Interviewer: The target is an EVE domain-containing protein from Mycobacteriaceae: MIKCNPRHTPVEPMVSAGHTAPRWCVADNYRTRLMRPGQRVLLWVTTRPDRGIWGVGRITGDVAVADGRHRVPVHIPLLPEPLTAAQLRTSPDLASLEVFRVPVQSNPSWVTVAEMTVIDALLPDSVQ

The starting design is a 78-residue minibinder: SREAQFRFTRNKTIAYVRGDESLSEATKRRFIRALRRTTNLEQLLAVVRRMKRELGNGGFSEQVDAEDVIEHLERLLA

Folding the sequences together gives this model.
């Protein structure tokens, strides 16, 4: 997951565009070194009341460093309707999502293959 | 453990403050000093609450809000 804080990064431009900004800050750690083009990625919006998964997309290139900041290139189309944190919490198979257990974790946050399968089952058929 | 959760959360909060381009260097140094002086979850929560009050409705980073840190610490102390 890539987390977005609307109090720091306004969401209105991506709502208007129907997709996220093309690059997002990630930590300089082992998780970031595992990121590869073509991997699935989720947009998580962190603030209430709309906290949840707002988009599903893919990594589009290698992590790059500019001005001491690591950024991952992505293309993440927004969902027609967000999967809210409240909705996700109703699934016992998603109760241990890292975004719930450790909300202070830097980008990227983990999603397991099993958790991704459950999330995919909640998505509209038109989303890849 | 609570001690491991305290150290992890404090270190993440310091990193978020250090990386926040909206803060003056003087403010960053003051916040980081206060965070480094904490020795437990209760003290850490008190410091983050003070920081949030000074920041108003602003976030501390593009990925984690001060309110997310406060909620996490409150859950750990419950």
């Amino acid at each position: 997951m890539i987390k977005c804080n609307p109090r720091h990064t306004p969401v209105e431009p991506m709502v208007s565009a129907g997709h996220t900004a093309p690059r997002w800050c990630v930590a300089d750690n082992y998780r970031t070194r595992l990121m590869r083009p073509g991997q699935r990625v989720l947009l998580w919006v962190t603030t209430r009341p709309d906290r949840g998964i707002w988009g599903v997309g893919r990594i589009t290139g290698d992590v790059a460093v500019a001005d001491g900041r690591h950024r991952v290139p992505v293309h993440i189309p927004l969902l027609p309707e967000p999967l809210t944190a409240a909705q996700l919490r109703t699934s016992p198979d998603l109760a241990s999502l890292e975004v719930f257990r450790v909300p202070v974790q830097s980008n990227p946050s983990w999603v397991t293959v099993a958790e991704m399968t459950v999330i995919d089952a909640l998505l509209p058929d038109s989303v890849q | 453990s609570r001690e491991a959760q305290f150290r992890f959360t404090r270190n993440k909060t310091i990193a978020y403050v250090r990386g926040d381009e909206s803060l003056s260097e003087a403010t960053k140094r003051r916040f980081i000093r206060a965070l480094r002086r904490t020795t437990n979850l209760e003290q850490l929560l008190a410091v983050v609450r003070r920081m949030k009050r000074e920041l108003g409705n602003g976030g501390f980073s593009e990925q984690v809000d001060a309110e997310d840190v406060i909620e996490h610490l409150e859950r750990l102390l419950a």

Where do they meet?

Designer: Binder F8, Y16, V64, V69 and H72 gather around the target's hydrophobic stretch of V102, P103 and V104. The binder loop from S61 to D65 runs past target K3, N5 and N107, while E67, D68 and E71 on binder helix 4 face target R48 and R51. Every structure and outcome here is computed, with no experiment to confirm it.

Interviewer: Would dropping D68W from the panel mean missing a better binder?

Designer: No, predicted binding declines. Binder D68 forms a salt bridge with target R51, which a bulky, neutral tryptophan cannot replace. The variant has no reliable placement.

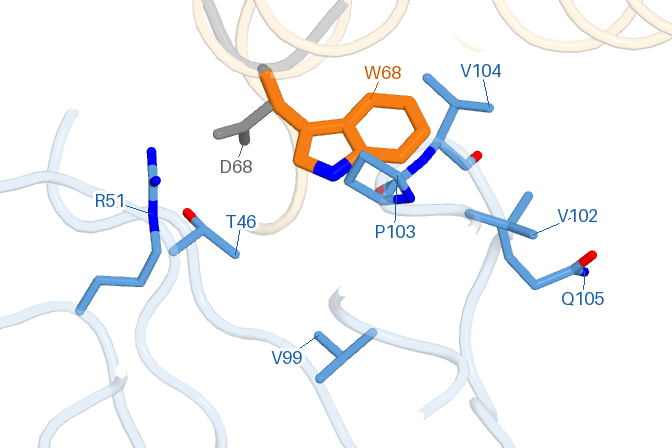
D68W overlaid on the parent's pose, with the old side chain gray, the new one orange and target residues, including T46, R51 and P103, blue. The close-ups each come from a single predicted structure, whose polar contacts are dashed; the text goes by what most predictions agree on, which may be fewer bonds.

Interviewer: What consequence does F8W+K12E+E67R have?

Designer: Modelled binding weakens. In helix 1, F8 rests against target V102 and V104, and K12 hydrogen-bonds to target S106. E67 pairs with target R48, which arginine might repel, but the new pose is uncertain and no single substitution can be blamed.

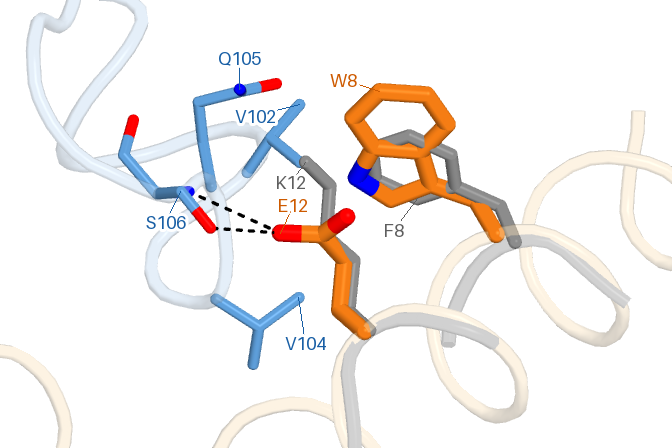
F8W and K12E with target V102, V104 and S106.

Interviewer: Better or worse after D65W?

Designer: Worse, by prediction. Loop residue D65 lies against target N5 and hydrogen-bonds to it. Tryptophan may be too large for that polar spot, though its position is unresolved.

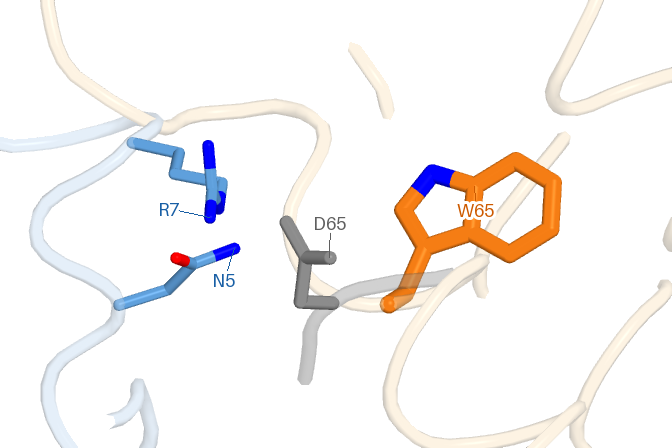
D65W overlaid on the parent's pose, with target N5 and R7.

Interviewer: Which way does binding move with E62P+Q63D+D68M?

Designer: It is predicted to stay about level. Proline, lacking an amide hydrogen, loses E62's backbone bond to target N5, while D63 keeps the bond to target N107's backbone. M68 trades the salt bridge for contact with target T46. A new bond from binder R75 to target R101's backbone may offset the losses. The start remains the parent, the design each trial builds on.

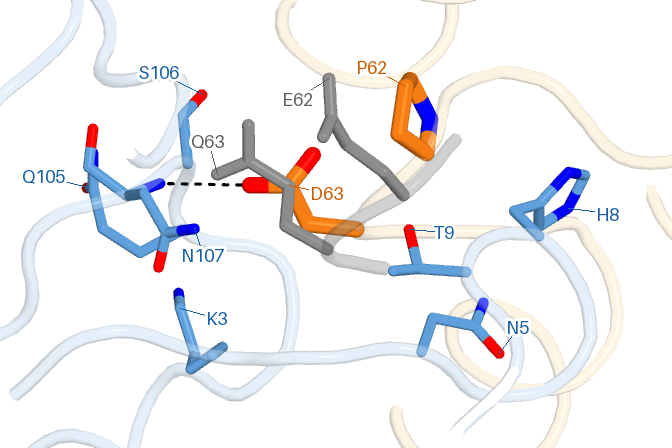
Q63D and E62P with target N5, H8 and N107.

Interviewer: Say what Q63D+D68E+L77A does to the interaction.

Designer: It tightens in the model, so this becomes the parent. D63 adds a hydrogen bond to target N107. The longer E68 keeps the salt bridge to target R51 and reaches target W44 and P103, hydrogen-bonding to the tryptophan. Position 77 in helix 4 has no lasting contact either way. Binder H72 also gains bonds to the target backbone, but the credit cannot be divided among the substitutions.

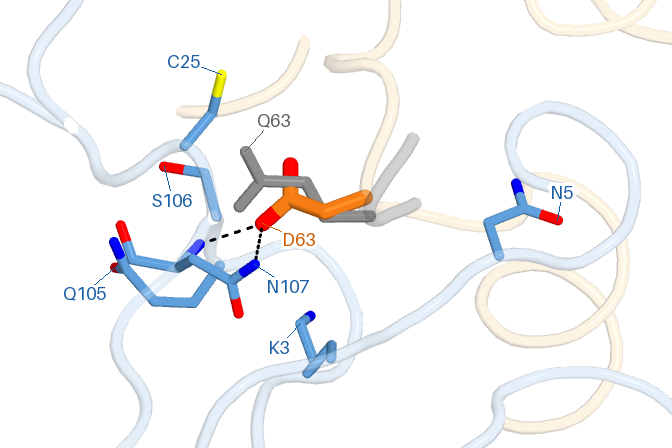
Q63D with target K3, S106 and N107.

Interviewer: Would skipping Y16F+D63T+H72W cost us a better binder?

Designer: No, predicted binding falls sharply, with no dependable pose. Phenylalanine lacks the hydroxyl that links Y16, in helix 1, to the backbone of target V104 and S106. D63 bonds to target N107, and H72 to the backbone of target F100 and R101. Disturbing these together probably costs too much.

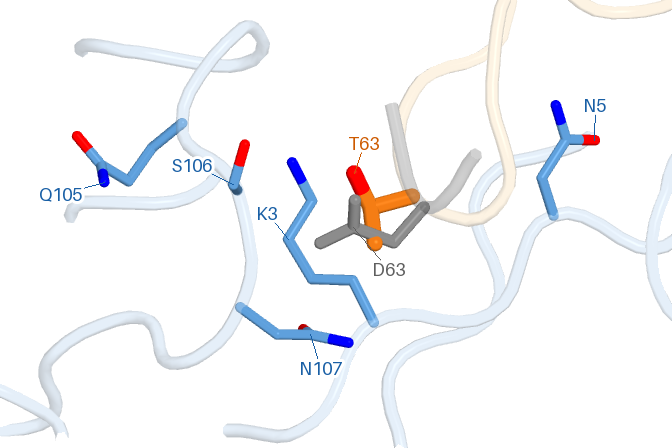
D63T with target K3, S106 and N107.

Interviewer: What follows from E68T?

Designer: Computed binding becomes weaker. Threonine hydrogen-bonds to target R51 and the backbone of T46, but gives up the salt bridge and the bond to target W44. A short, neutral side chain seems a poor exchange.

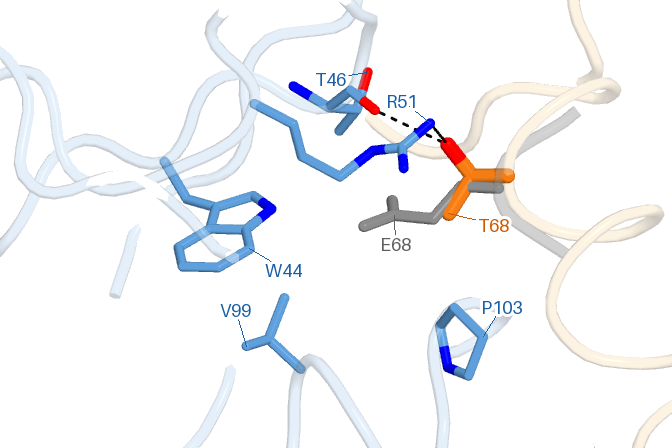
E68T with target W44, T46 and R51.

Interviewer: Would E62L+D65T+E68D bind better or worse?

Designer: Far worse, the model suggests. In this parent, E62 pairs with target R69 and D65 with target R7. Both charges disappear, and the shorter D68 may not reach target W44. That is inference, since the variant cannot be placed reliably.

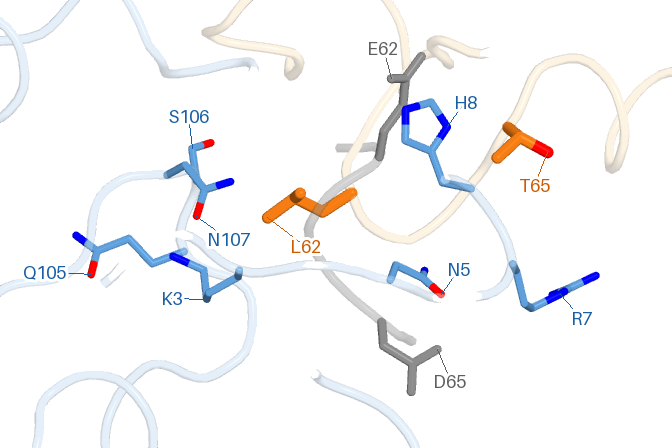
E62L and D65T with target N5, R7 and H8.

Interviewer: And the direction for E62H+D63Q+D65H?

Designer: Steeply downward, as predicted binding goes. The loop loses the acids beside target R69, K3 and R7. The new contacts are uncertain, but this basic surface plausibly prefers an acidic partner.

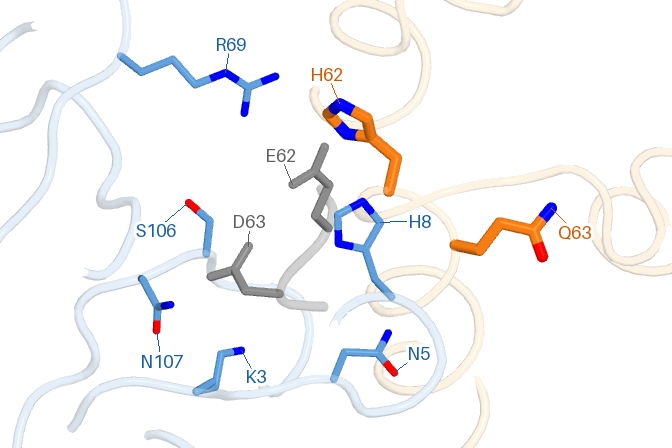
E62H and D63Q overlaid on the parent's pose, with target K3, R69 and N107.

Interviewer: What does Q5D+T9L+V64D do to the interaction?

Designer: It greatly loosens the modelled interaction and leaves the pose unsettled. Q5 and T9 in helix 1 only graze the target, whereas V64 sits against target V104 and bonds through its backbone to target N5. Burying a charge there is a likely problem, though this trial doesn't isolate it.

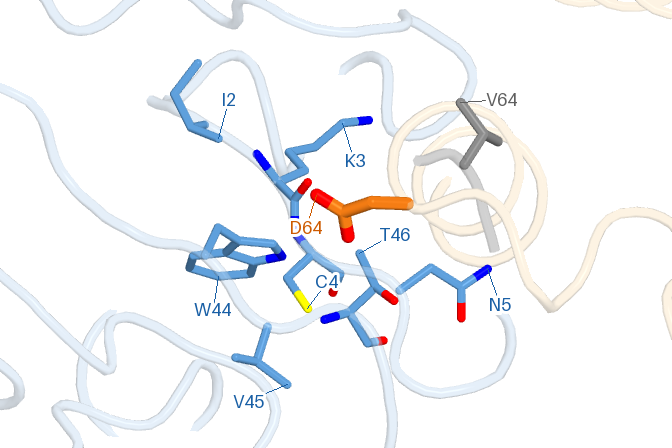
V64D overlaid on the parent's pose, with target C4, N5 and W44.

Interviewer: If I leave out N57G, do I miss a better binder?

Designer: No, expected binding is about the same, so the parent stays. Loop residue N57 merely brushes target N5, and glycine brushes target R7. The side chain seems to contribute little.

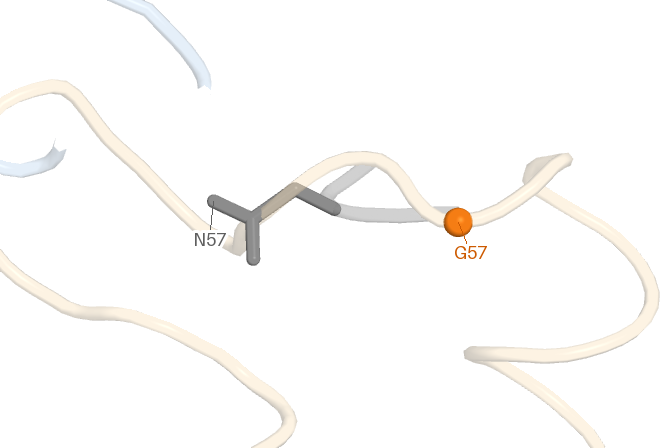
N57G, with the parent overlaid on the new pose and no target residue near enough to draw.

Interviewer: What is the consequence of A15E?

Designer: Predicted binding strengthens, and the substitution is carried forward. Neither residue at this helix 1 position touches the target consistently. Binder E62 gains a backbone bond to target H8, but the contacts don't clearly explain the improvement.

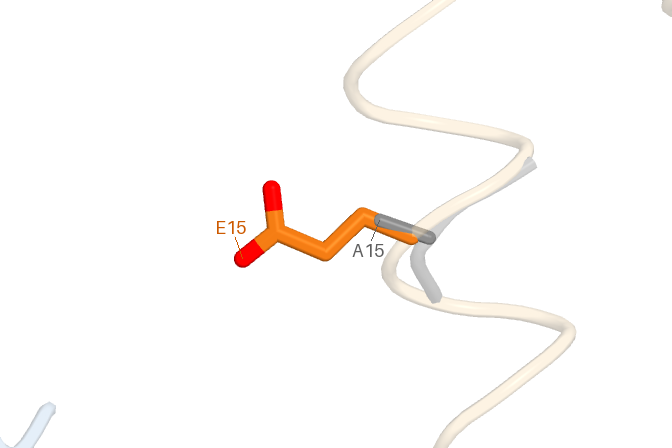
A15E, with no target residue near enough to draw.

Interviewer: Better or worse with H72F?

Designer: Neither, it is predicted to be similar, and H72 stays. Phenylalanine loses the hydrogen bonds to the target backbone but still lies against target R101 and P103. Ring packing may suffice, or new contacts elsewhere may compensate.

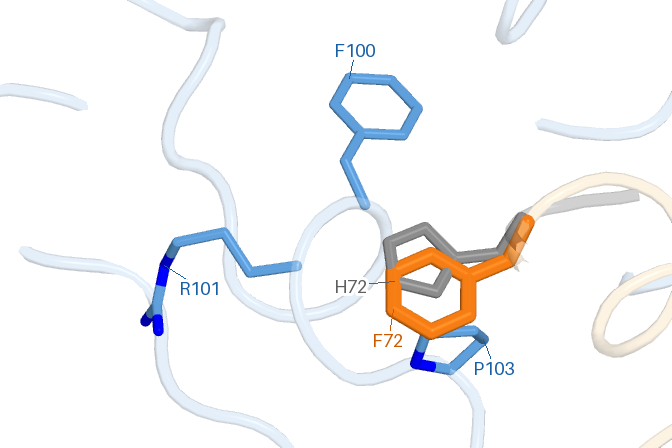
H72F with target F100, R101 and P103.

Interviewer: Which direction does T9I+E68M+H72Q take?

Designer: Computed binding drops a long way, with no trustworthy pose. The substitutions alter T9, now against target V104, remove the acid facing target R51, and take away the ring beside target P103. Any of these could contribute.

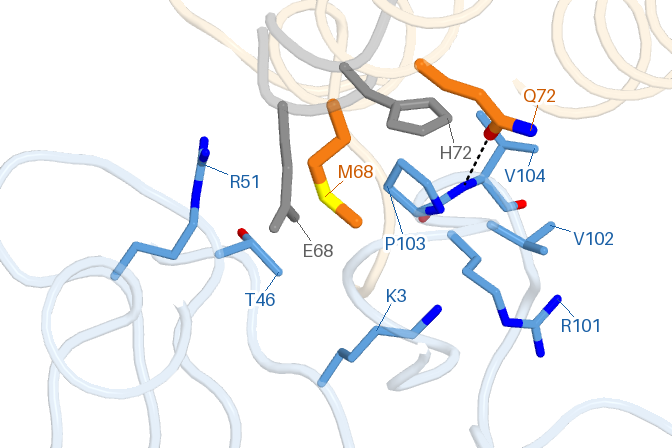
H72Q and E68M with target R51, R101 and P103.

Interviewer: Say what E68M does alone.

Designer: It loosens the predicted interaction, though less than that combination. Methionine touches target T46, but the bond to target W44 and the salt bridge are gone. Length without the carboxylate appears insufficient.

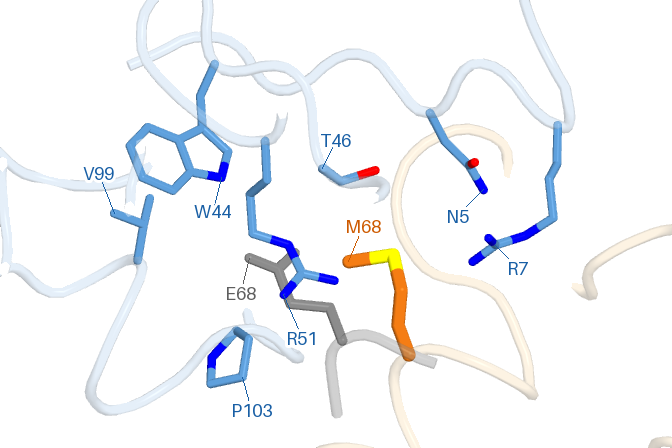
E68M with target W44, T46 and R51.

Interviewer: Would omitting E68Q mean overlooking a better binder?

Designer: No, modelled binding declines. Glutamine has nearly glutamate's shape and still rests on target R51 and P103, yet makes neither the salt bridge nor the bond to target W44. That points to the charged group itself.

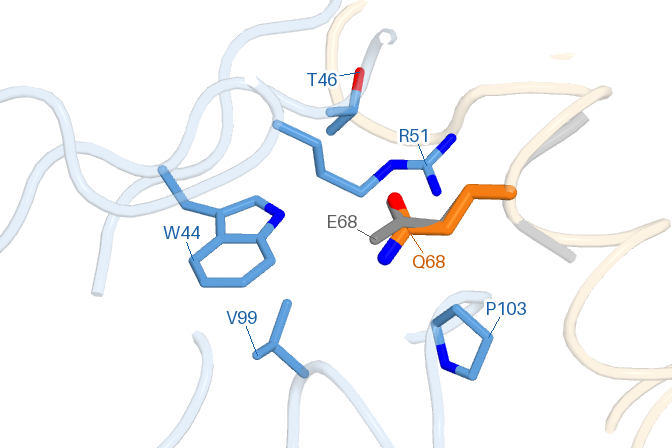
E68Q with target W44, R51 and P103.

Interviewer: What effect does E68W have?

Designer: Binding is expected to weaken. Tryptophan spreads across target W44, R51, F100 and P103, but the broader packing apparently cannot repay glutamate's lost polar interactions.

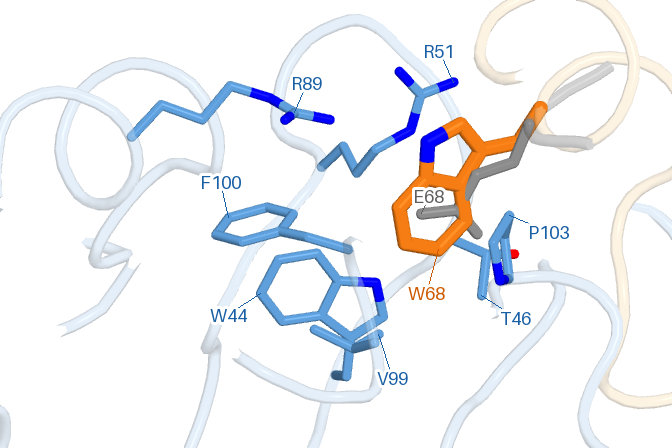
E68W with target W44, R51, F100 and P103.

Interviewer: Does F60Y bind better or worse?

Designer: About the same in the prediction, so it isn't kept. Either ring at this loop position leans on target V104, and the added hydroxyl brings no evident benefit.

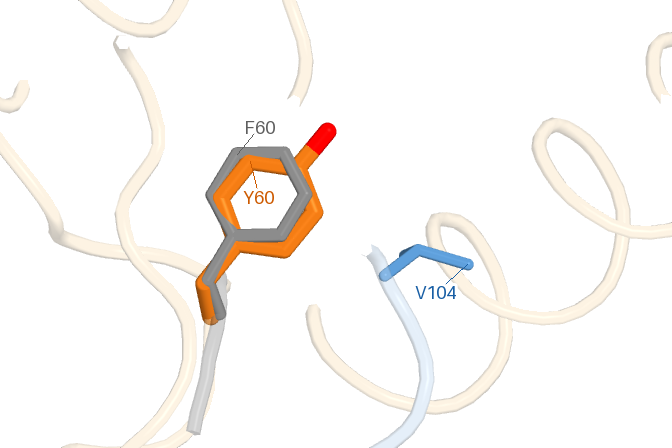
F60Y with target V104.

Interviewer: For K52D, which way does binding go?

Designer: Strongly upward in the model, making this the new parent. Position 52 in helix 3 has no stable target contact before or after. Binder K12 shifts from target V104 to V102, G59 gains a backbone bond to target H8, and Y16 loses its bond to target V104's backbone. Those shifts don't explain so large a gain. A more negative binder may suit this arginine-rich site, but that is conjecture.

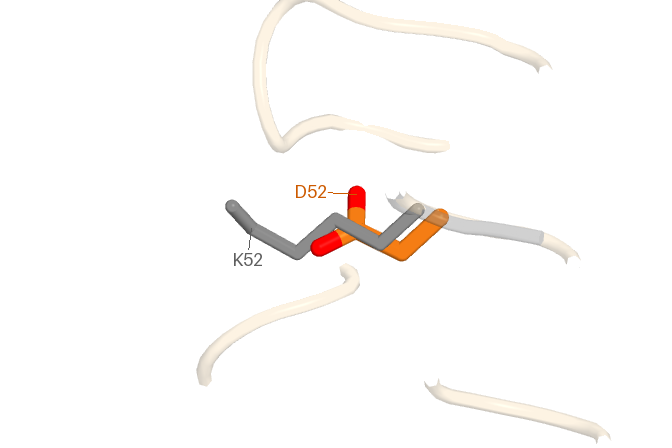
K52D, with no target residue near enough to draw.

Interviewer: Which design ranks best overall?

Designer: The one carrying A15E+K52D+Q63D+D68E+L77A. It has a confidently modelled interface and is predicted to bind far better than the start: SREAQFRFTRNKTIEYVRGDESLSEATKRRFIRALRRTTNLEQLLAVVRRMDRELGNGGFSEDVDAEEVIEHLERLAA

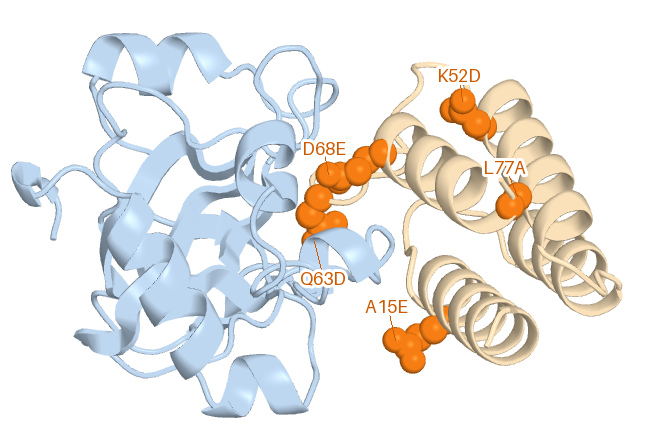
The whole final complex, with the target pale blue, the binder pale orange and side chains that differ from the start as orange spheres.

Interviewer: So what does this target want from a binder?

Designer: The predictions favor hydrophobic packing bordered by acids. Binder F8, Y16, V64 and V69 cover target V102 to V104, and position 72 accepts either a histidine or a phenylalanine ring. The loop from 59 to 64 offers backbone hydrogen bonds to target K3, N5 and H8, with D63 also engaging target N107. Binder E62, D65, E67 and E71 pair with the surrounding target arginines.

The clearest preference is glutamate at 68, which reaches both target W44 and R51. Threonine, methionine, glutamine and tryptophan each rank below it. Acids at binder 15 and 52 are favored too, despite making no steady contact.

The predictions argue against a neutral residue at 68 and against tryptophan at 65. More tentatively, since the evidence comes from combined substitutions, they discourage stripping the loop's acids, putting a charge at 64, or changing Y16, D63 and H72 together.